Tuning a minibinder against a CHRD domain, swap by swap

The starting design is a 67-residue helical minibinder that lays its second and third helices against a CHRD domain-containing protein from a Solirubrobacterales bacterium. The structures and rankings here are all predictions, with no measured affinity behind them.

The target: MPSRTYSVKMTGKAETPTGAPNGSASAVVTLHGKTDQVCWRFKNLKGVTDPTYAHIHKGASGTSGNIVVALSTGLNFLTKGCVASSSTLIKAIEANPHSYYVNIHSKKYTGGAVRAQL

The starting binder: QETLAEAMARDPRRAFRDLAQKYIAPAEKHYYDLGRSGKDTPAERAEILKNIRGAHLSNLRQFLASQ

Modelled complex:
Amino acid sequence: MPSRTYSVKMTGKAETPTGAPNGSASAVVTLHGKTDQVCWRFKNLKGVTDPTYAHIHKGASGTSGNIVVALSTGLNFLTKGCVASSSTLIKAIEANPHSYYVNIHSKKYTGGAVRAQL
Amino acid sequence: QETLAEAMARDPRRAFRDLAQKYIAPAEKHYYDLGRSGKDTPAERAEILKNIRGAHLSNLRQFLASQ
């Protein structure tokens, strides 16, 4: 099965409550169904001071949802990496990507600084 | 206070476990602080916490490999 890749533009205005007013970043999220991995890369972080965590959440546009994949941790914010996940979750995301979003939290915007639906 | 490099030189397995435990607790607190824990069943919460711990350990290993 081929991997699925989502290239999205994250903004602060997409967060609920609203995140960093001038915040933006590019994200590439790749779902590897054969190896049960979720990989990410963030580029062009602007207006996101002191990033802490990055996740994939389940939630429609305009809503806040639960964490379904933890990407970067608070030790050092990693702009790229891969984490283990499950085939069940990967298939669920691939079936309805618009119901999931990638985001970055920061010290100031603990609920989320920038976000984009997949 | 002992640096990570000094702890790794002294006892790398213990340093890894200690660092992992130190960073997992704040990640779990962050999950609870998002205010979503009351909307989960116990099984869903356990799975979310497991994924947070797994990602934290994976990212720690990637960080240490880059040193």
């Amino acid at each position: 099965m081929p991997s699925r890749t989502y290239s999205v533009k994250m903004t602060g205005k997409a967060e609920t409550p609203t995140g960093a007013p001038n915040g933006s970043a590019s994200a590439v999220v790749t779902l590897h169904g054969k190896t049960d991995q979720v990989c990410w890369r963030f580029k062009n972080l602007k207006g996101v001071t002191d990033p802490t965590y990055a996740h994939i959440h389940k939630g429609a546009s305009g809503t806040s949802g639960n964490i379904v994949v933890a990407l970067s941790t608070g030790l050092n914010f990693l702009t790229k990496g891969c984490v283990a996940s499950s085939s069940t979750l990967i298939k669920a995301i691939e079936a309805n990507p618009h119901s999931y979003y990638v985001n970055i939290h920061s010290k100031k915007y603990t609920g989320g600084a920038v976000r984009a639906q997949l | 206070q002992e640096t990570l490099a000094e702890a790794m030189a002294r006892d790398p397995r213990r340093a890894f476990r200690d660092l992992a435990q130190k960073y997992i607790a704040p990640a779990e607190k962050h999950y609870y602080d998002l205010g979503r824990s009351g909307k989960d069943t116990p099984a869903e919460r356990a799975e979310i916490l497991k994924n947070i711990r797994g990602a934290h350990l994976s990212n720690l290993r990637q960080f240490l490999a880059s040193q």

The second helix rests on the target's Tyr53, Ile67, His105 and the loop around Leu75. The third follows the target's strand through Ala70 and Leu71 to the same loop, and between the helices the binder's Asp40 hydrogen-bonds to the target's Asn66. Each mutant is compared with the baseline, the best design so far, and its swaps are kept only if it ranks better.

The first mutant changes tyrosine 23 to leucine and arginine 36 to phenylalanine. Tyr23 lies against the target's Gly74 and Leu75, while Arg36 has no steady partner. It ranks worse. Leu23 keeps only Leu75, and Phe36 finds the target's Gly65 and Asn66. The second helix also loses contacts with Tyr53, Ile67 and His105, which may outweigh that gain.

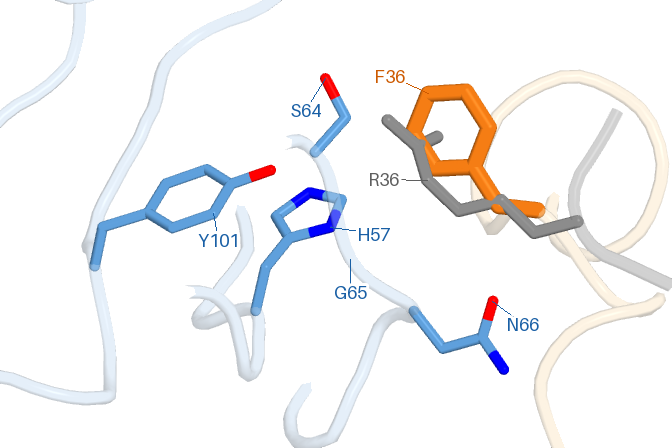
Arginine 36 to phenylalanine, with the old side chain gray, the new one orange, and target residues including Gly65 and Asn66 blue. In every panel, a dashed line is a polar contact in that particular model; the discussion ignores those that don't recur across predictions.

Next come leucine 19 to phenylalanine, at a position with no lasting contact, and isoleucine 52 to leucine, where Ile52 meets the target's Ala70. The pair ranks worse. The mutant cannot be placed reliably on the target, so contacts offer no explanation.

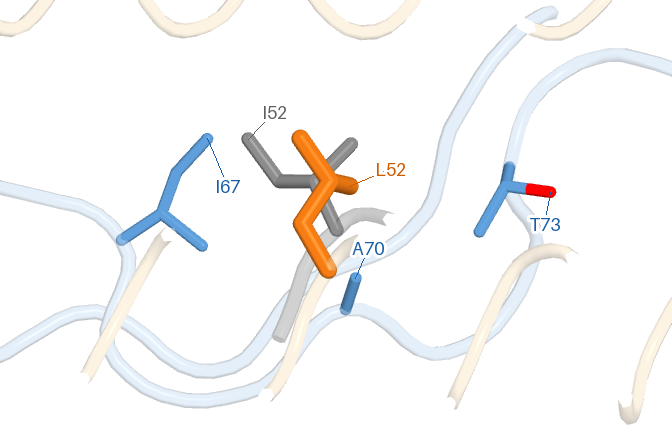
Isoleucine 52 to leucine, near the target's Ile67, Ala70 and Thr73.

Alanine 55 to proline is paired with phenylalanine 63 to tryptophan. Ala55 sits on the target's Ala70, and Phe63 on its Leu75 and Asn76. This mutant ranks far worse, and its position is uncertain. Proline lacks the backbone hydrogen a helix needs, making it a plausible culprit, though the tryptophan could contribute.

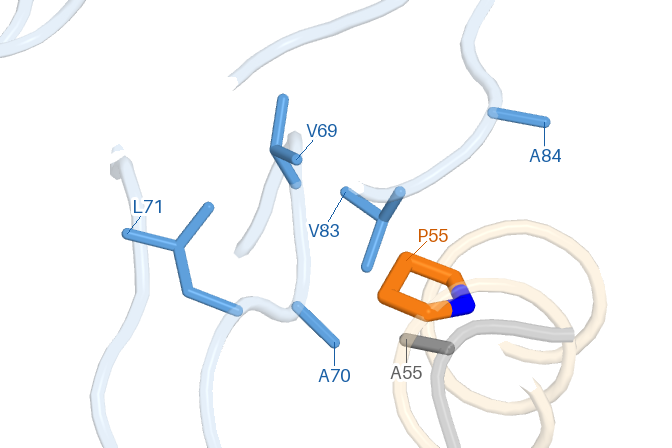
Alanine 55 to proline, laid onto the earlier design's pose beside the target's Ala70 and Val83.

Another mutant takes the unengaged arginine 36 to lysine, and leucine 60, which grazes the target's Leu75, to tyrosine. The ranking hardly moves. Lys36 stays free and Tyr60 leans on Leu75, while the binder's Asn59 slips off the target's Thr73, so gains and losses may cancel.

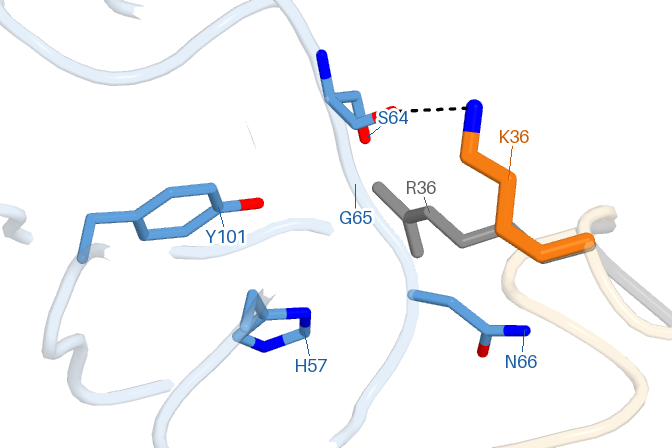
Arginine 36 to lysine, with the target's Ser64, Gly65 and Asn66.

Proline 26 to leucine replaces a second-helix residue that just brushes the target's Tyr53. It ranks about the same. Leu26 reaches the target's Leu75 and new hydrogen bonds form elsewhere, but the helix gives up contacts with Tyr53, Ile67 and His105, apparently an even trade.

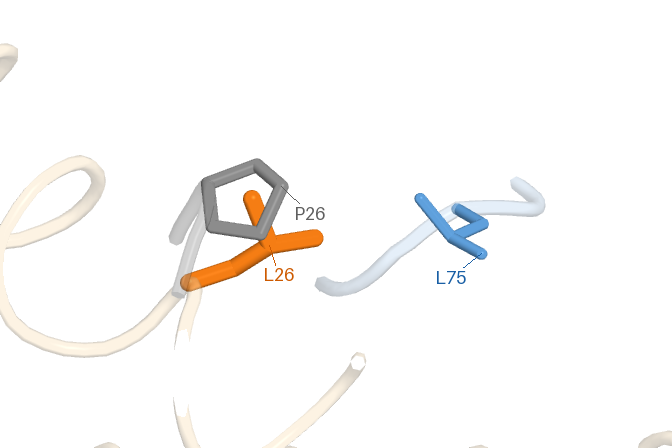
Proline 26 to leucine by the target's Leu75, with the old binder laid onto the new pose.

Leucine 34 to phenylalanine enlarges a side chain resting on the target's Ile67 and His105. Again the ranking is level. The ring moves over to the target's Thr110 and Gly111, suggesting room for either hydrophobic shape.

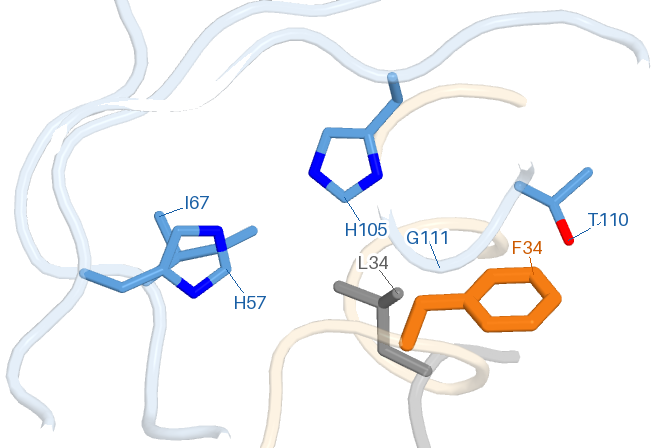
Leucine 34 to phenylalanine, among the target's Ile67, His105, Thr110 and Gly111.

On the third helix, histidine 56 to valine comes with serine 58 to alanine. His56 meets the target's Thr73, and Ser58 skims its Cys82. The mutant ranks far better and becomes the baseline. Val56 keeps Thr73, and Ala58 lightly touches Cys82 and Val83. The binder's Asn51 and Gln62 gain hydrogen bonds to the target's backbone at Ala70 and Lys80. Compact, nonpolar side chains may let the helix settle closer, though neither swap can claim the credit alone.

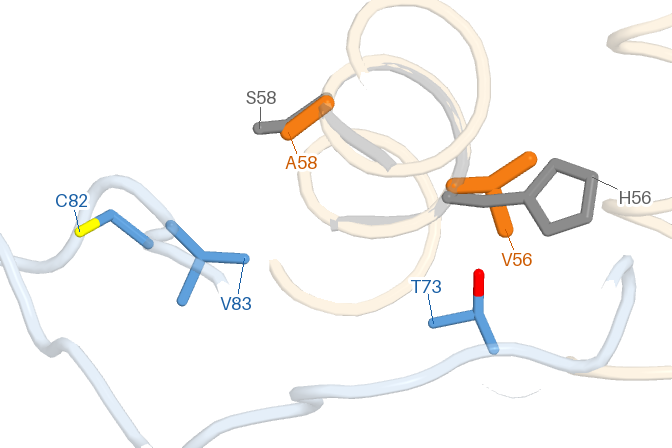
Histidine 56 to valine and serine 58 to alanine, facing the target's Thr73, Cys82 and Val83.

Isoleucine 48 to methionine and glutamine 62 to phenylalanine follow. Ile48 currently touches the target's Asn66, and Gln62 bonds to its Lys80 backbone. Together they rank far worse. Met48 shifts to the target's Ile67 and Val68, and Phe62 lies on Leu78. The ring cannot replace glutamine's hydrogen bond, which may be part of the cost.

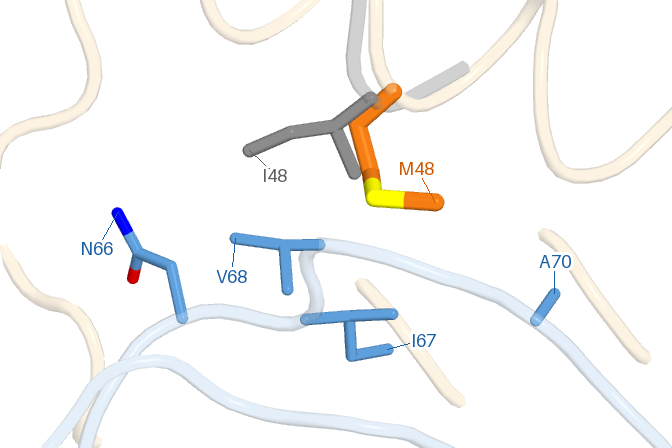
Isoleucine 48 to methionine, beside the target's Asn66, Ile67 and Val68.

The next swaps are histidine 30 to arginine and alanine 55 to leucine. His30 contacts the target's Tyr53 and His105, and Ala55 its Ala70. The result ranks far worse, with no dependable placement. Leucine may crowd the strand, or arginine may suit the aromatic neighbors poorly.

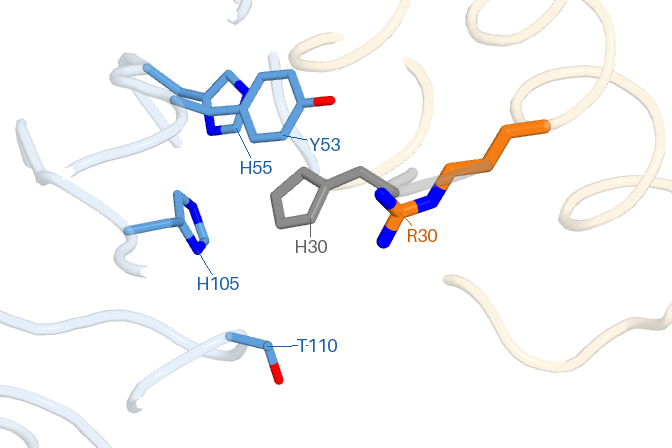
Histidine 30 to arginine, laid onto the earlier design's pose near the target's Tyr53, His55 and His105.

Alanine 58 to serine restores the starting residue near the target's Cys82 and Val83, while glutamine 62 to arginine replaces the partner of its Lys80 backbone. This ranks worse. Ser58 bonds to the Cys82 backbone, but Arg62 only grazes Gly81 and Cys82, and the binder's Asn59 lets go of Thr73. The new bond seemingly fails to cover the losses.

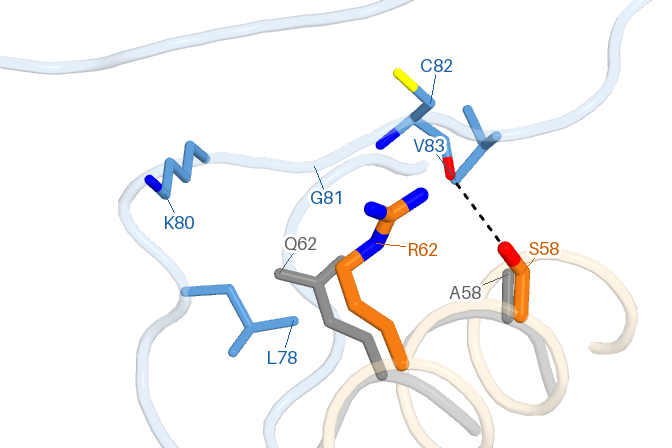
Glutamine 62 to arginine and alanine 58 to serine, along the target's Lys80, Gly81, Cys82 and Val83.

Tyrosine 31 to phenylalanine is tried with arginine 36 to lysine. Tyr31 rests on the target's Ile67, and Arg36 now bonds to its Asn66. Little changes in the ranking. Phe31 keeps Ile67 and Lys36 comes free, so both the hydroxyl and the arginine's bond look dispensable.

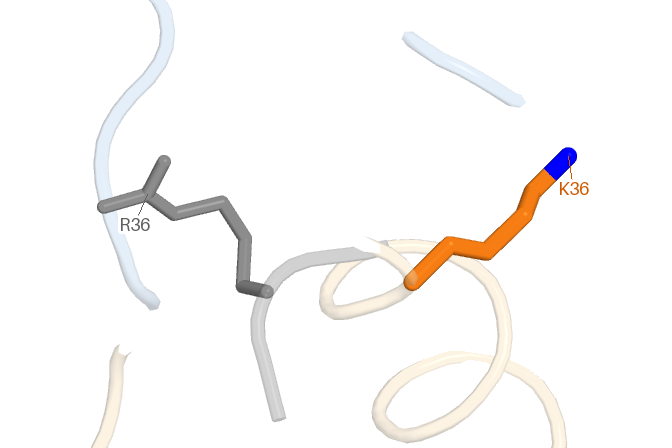
Arginine 36 to lysine, with the old binder laid onto the new pose and no target residue close enough to draw.

Tyrosine 23 to glutamate puts an acid where a ring lies against the target's Gly74 and Leu75. It ranks better and is the new baseline. Glu23 keeps those contacts and adds a hydrogen bond to the Leu75 backbone, which neither tyrosine nor leucine made. That bond probably explains the gain, which comes despite the binder's Asn59 and Gln62 losing bonds to Thr73 and Lys80.

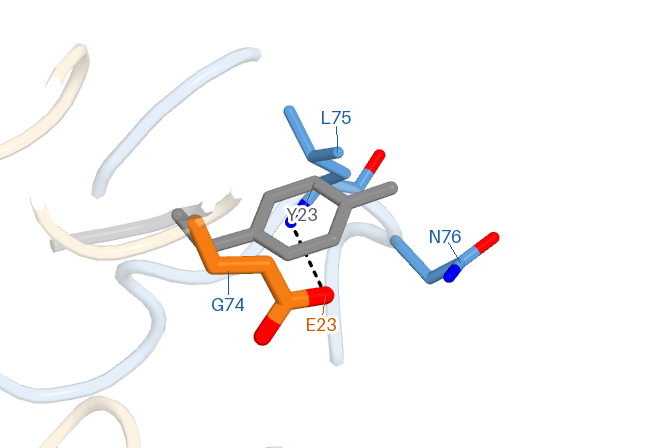
Tyrosine 23 to glutamate, at the target's Gly74, Leu75 and Asn76.

Proline 26 to leucine returns, alongside aspartate 40 to glutamine. Pro26 brushes the target's Tyr53 and Leu75, and Asp40 bonds to its Asn66. The mutant ranks better, and both swaps carry forward. Leu26 settles on Leu75, Gln40 rests against Asn66, and the binder's Ile48 moves onto Ile67 and Val68. Better hydrophobic packing may help, but Leu26 alone was neutral on an earlier baseline, so credit is uncertain.

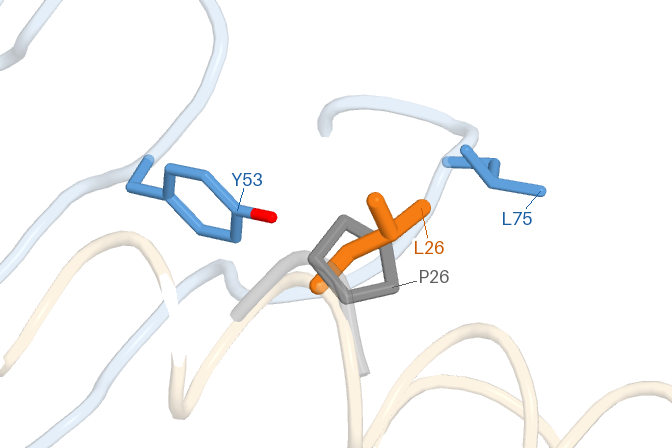
Proline 26 to leucine, with the target's Tyr53 and Leu75.

Alanine 27 to tryptophan arrives with lysine 39 to serine. Ala27 lightly touches the target's Tyr53 and Thr73, and Lys39 its Asn66. They rank far worse. Yet Trp27 spreads across the target's Tyr53, His55, Ile67, Ala70 and Thr73, and Ser39 bonds to Asn66. The contacts do not explain the drop, although the bulky ring might strain the fit.

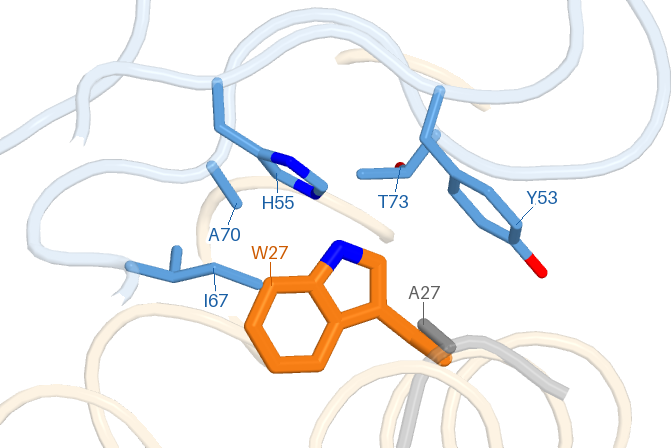
Alanine 27 to tryptophan, among the target's Tyr53, His55, Ile67, Ala70 and Thr73.

Glutamine 62 to glutamate alters a side chain now bonded to the target's Cys82 backbone. Alone, this swap ranks worse. Glu62 loses the bond and lies on the target's Leu78. Glutamine can donate hydrogen to a backbone carbonyl and glutamate normally cannot, a likely reason.

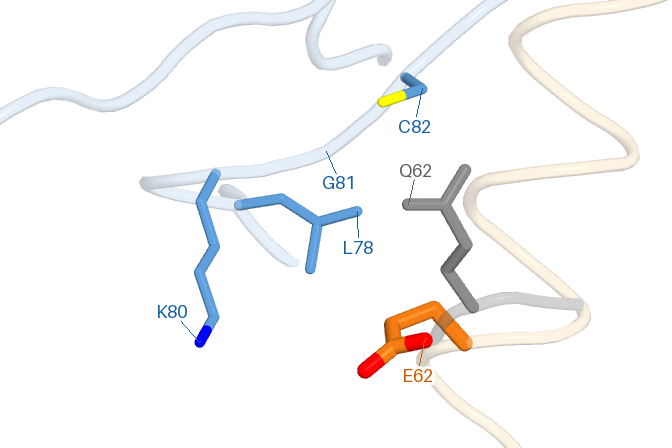
Glutamine 62 to glutamate, near the target's Leu78, Lys80 and Cys82.

Tyrosine 31 to glutamine removes the ring resting on the target's Ile67. The mutant ranks worse. Gln31 still reaches Ile67, but a flexible, polar side chain probably covers it less well than tyrosine or phenylalanine.

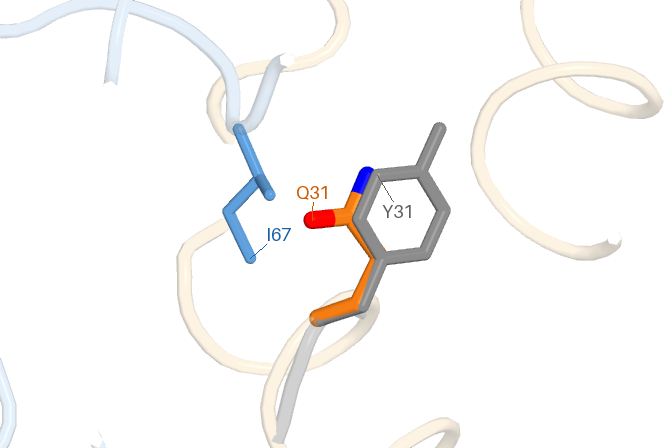
Tyrosine 31 to glutamine, against the target's Ile67.

Tyrosine 31 to glutamate is combined with asparagine 59 to tyrosine. Tyr31 covers the target's Ile67, while Asn59 bonds to its backbone at Leu71 and Thr73. This one ranks far worse. Glu31 puts a charge beside Ile67, Tyr59 trades its strand-side bonds for the target's Asn76, and the binder's Glu23 loses its bond to Leu75. Either swap could be costly.

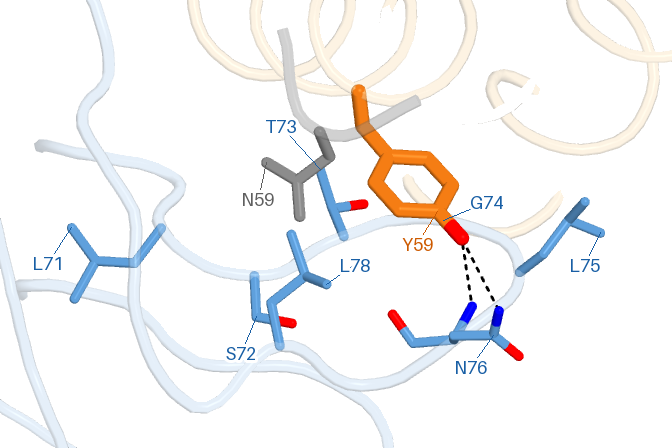
Asparagine 59 to tyrosine, along the target's Leu71 to Asn76 and Leu78.

Leucine 19 to threonine goes with valine 56 to leucine. Leu19 skims the target's Leu75, and Val56 sits on its Thr73. The pair ranks worse. Thr19 remains peripheral, while Leu56 extends to the target's Gly74. Leucine, like histidine, may be too large here, though the threonine could also matter.

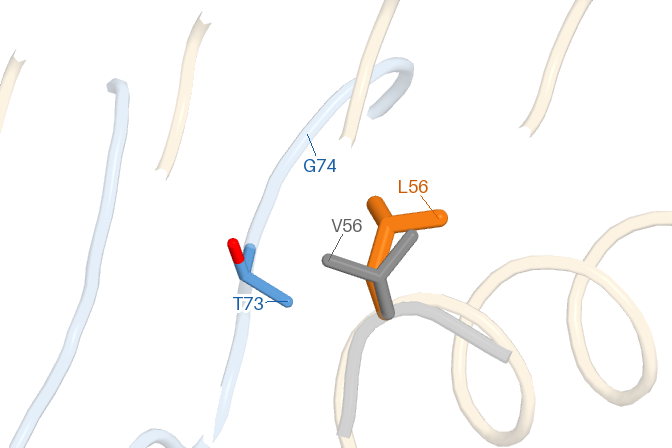
Valine 56 to leucine, beside the target's Thr73 and Gly74.

The best design overall carries Glu23, Leu26, Gln40, Val56 and Ala58. It ranks far better than the start, with a confidently predicted interface.

Its sequence: QETLAEAMARDPRRAFRDLAQKEIALAEKHYYDLGRSGKQTPAERAEILKNIRGAVLANLRQFLASQ

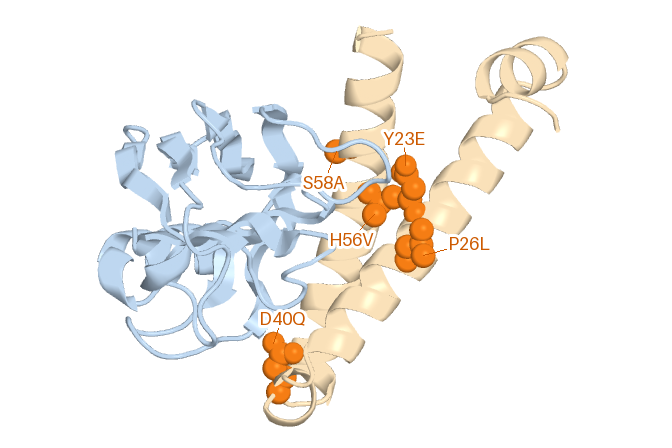
The final complex, with the target pale blue, the binder pale orange, and side chains that differ from the start as orange spheres.

For this target, the predictions favor backbone hydrogen bonds supported by compact hydrophobic contacts. On the binder, Glu23 bonds to the target's Leu75, Asn51 to Ala70 and Ala84, Asn59 to Leu71 and Thr73, and Gln62 to Cys82. Single swaps support glutamate at 23 and glutamine at 62 most directly. The target's Ile67 suits an aromatic ring at binder position 31, with Leu34 and Ile48 nearby, and its Leu75 accommodates Leu26. The binder's His30 covers Tyr53 and His105, while small residues at 55, 56 and 58 appear to suit the strand and loop beneath the third helix.

The predictions disfavor the polar replacements tried at 31 and the loss of glutamine at 62. On weaker evidence from paired swaps, they also argue against proline at 55 and extra bulk at 27, 55, 56 or 59, even when that bulk adds contacts.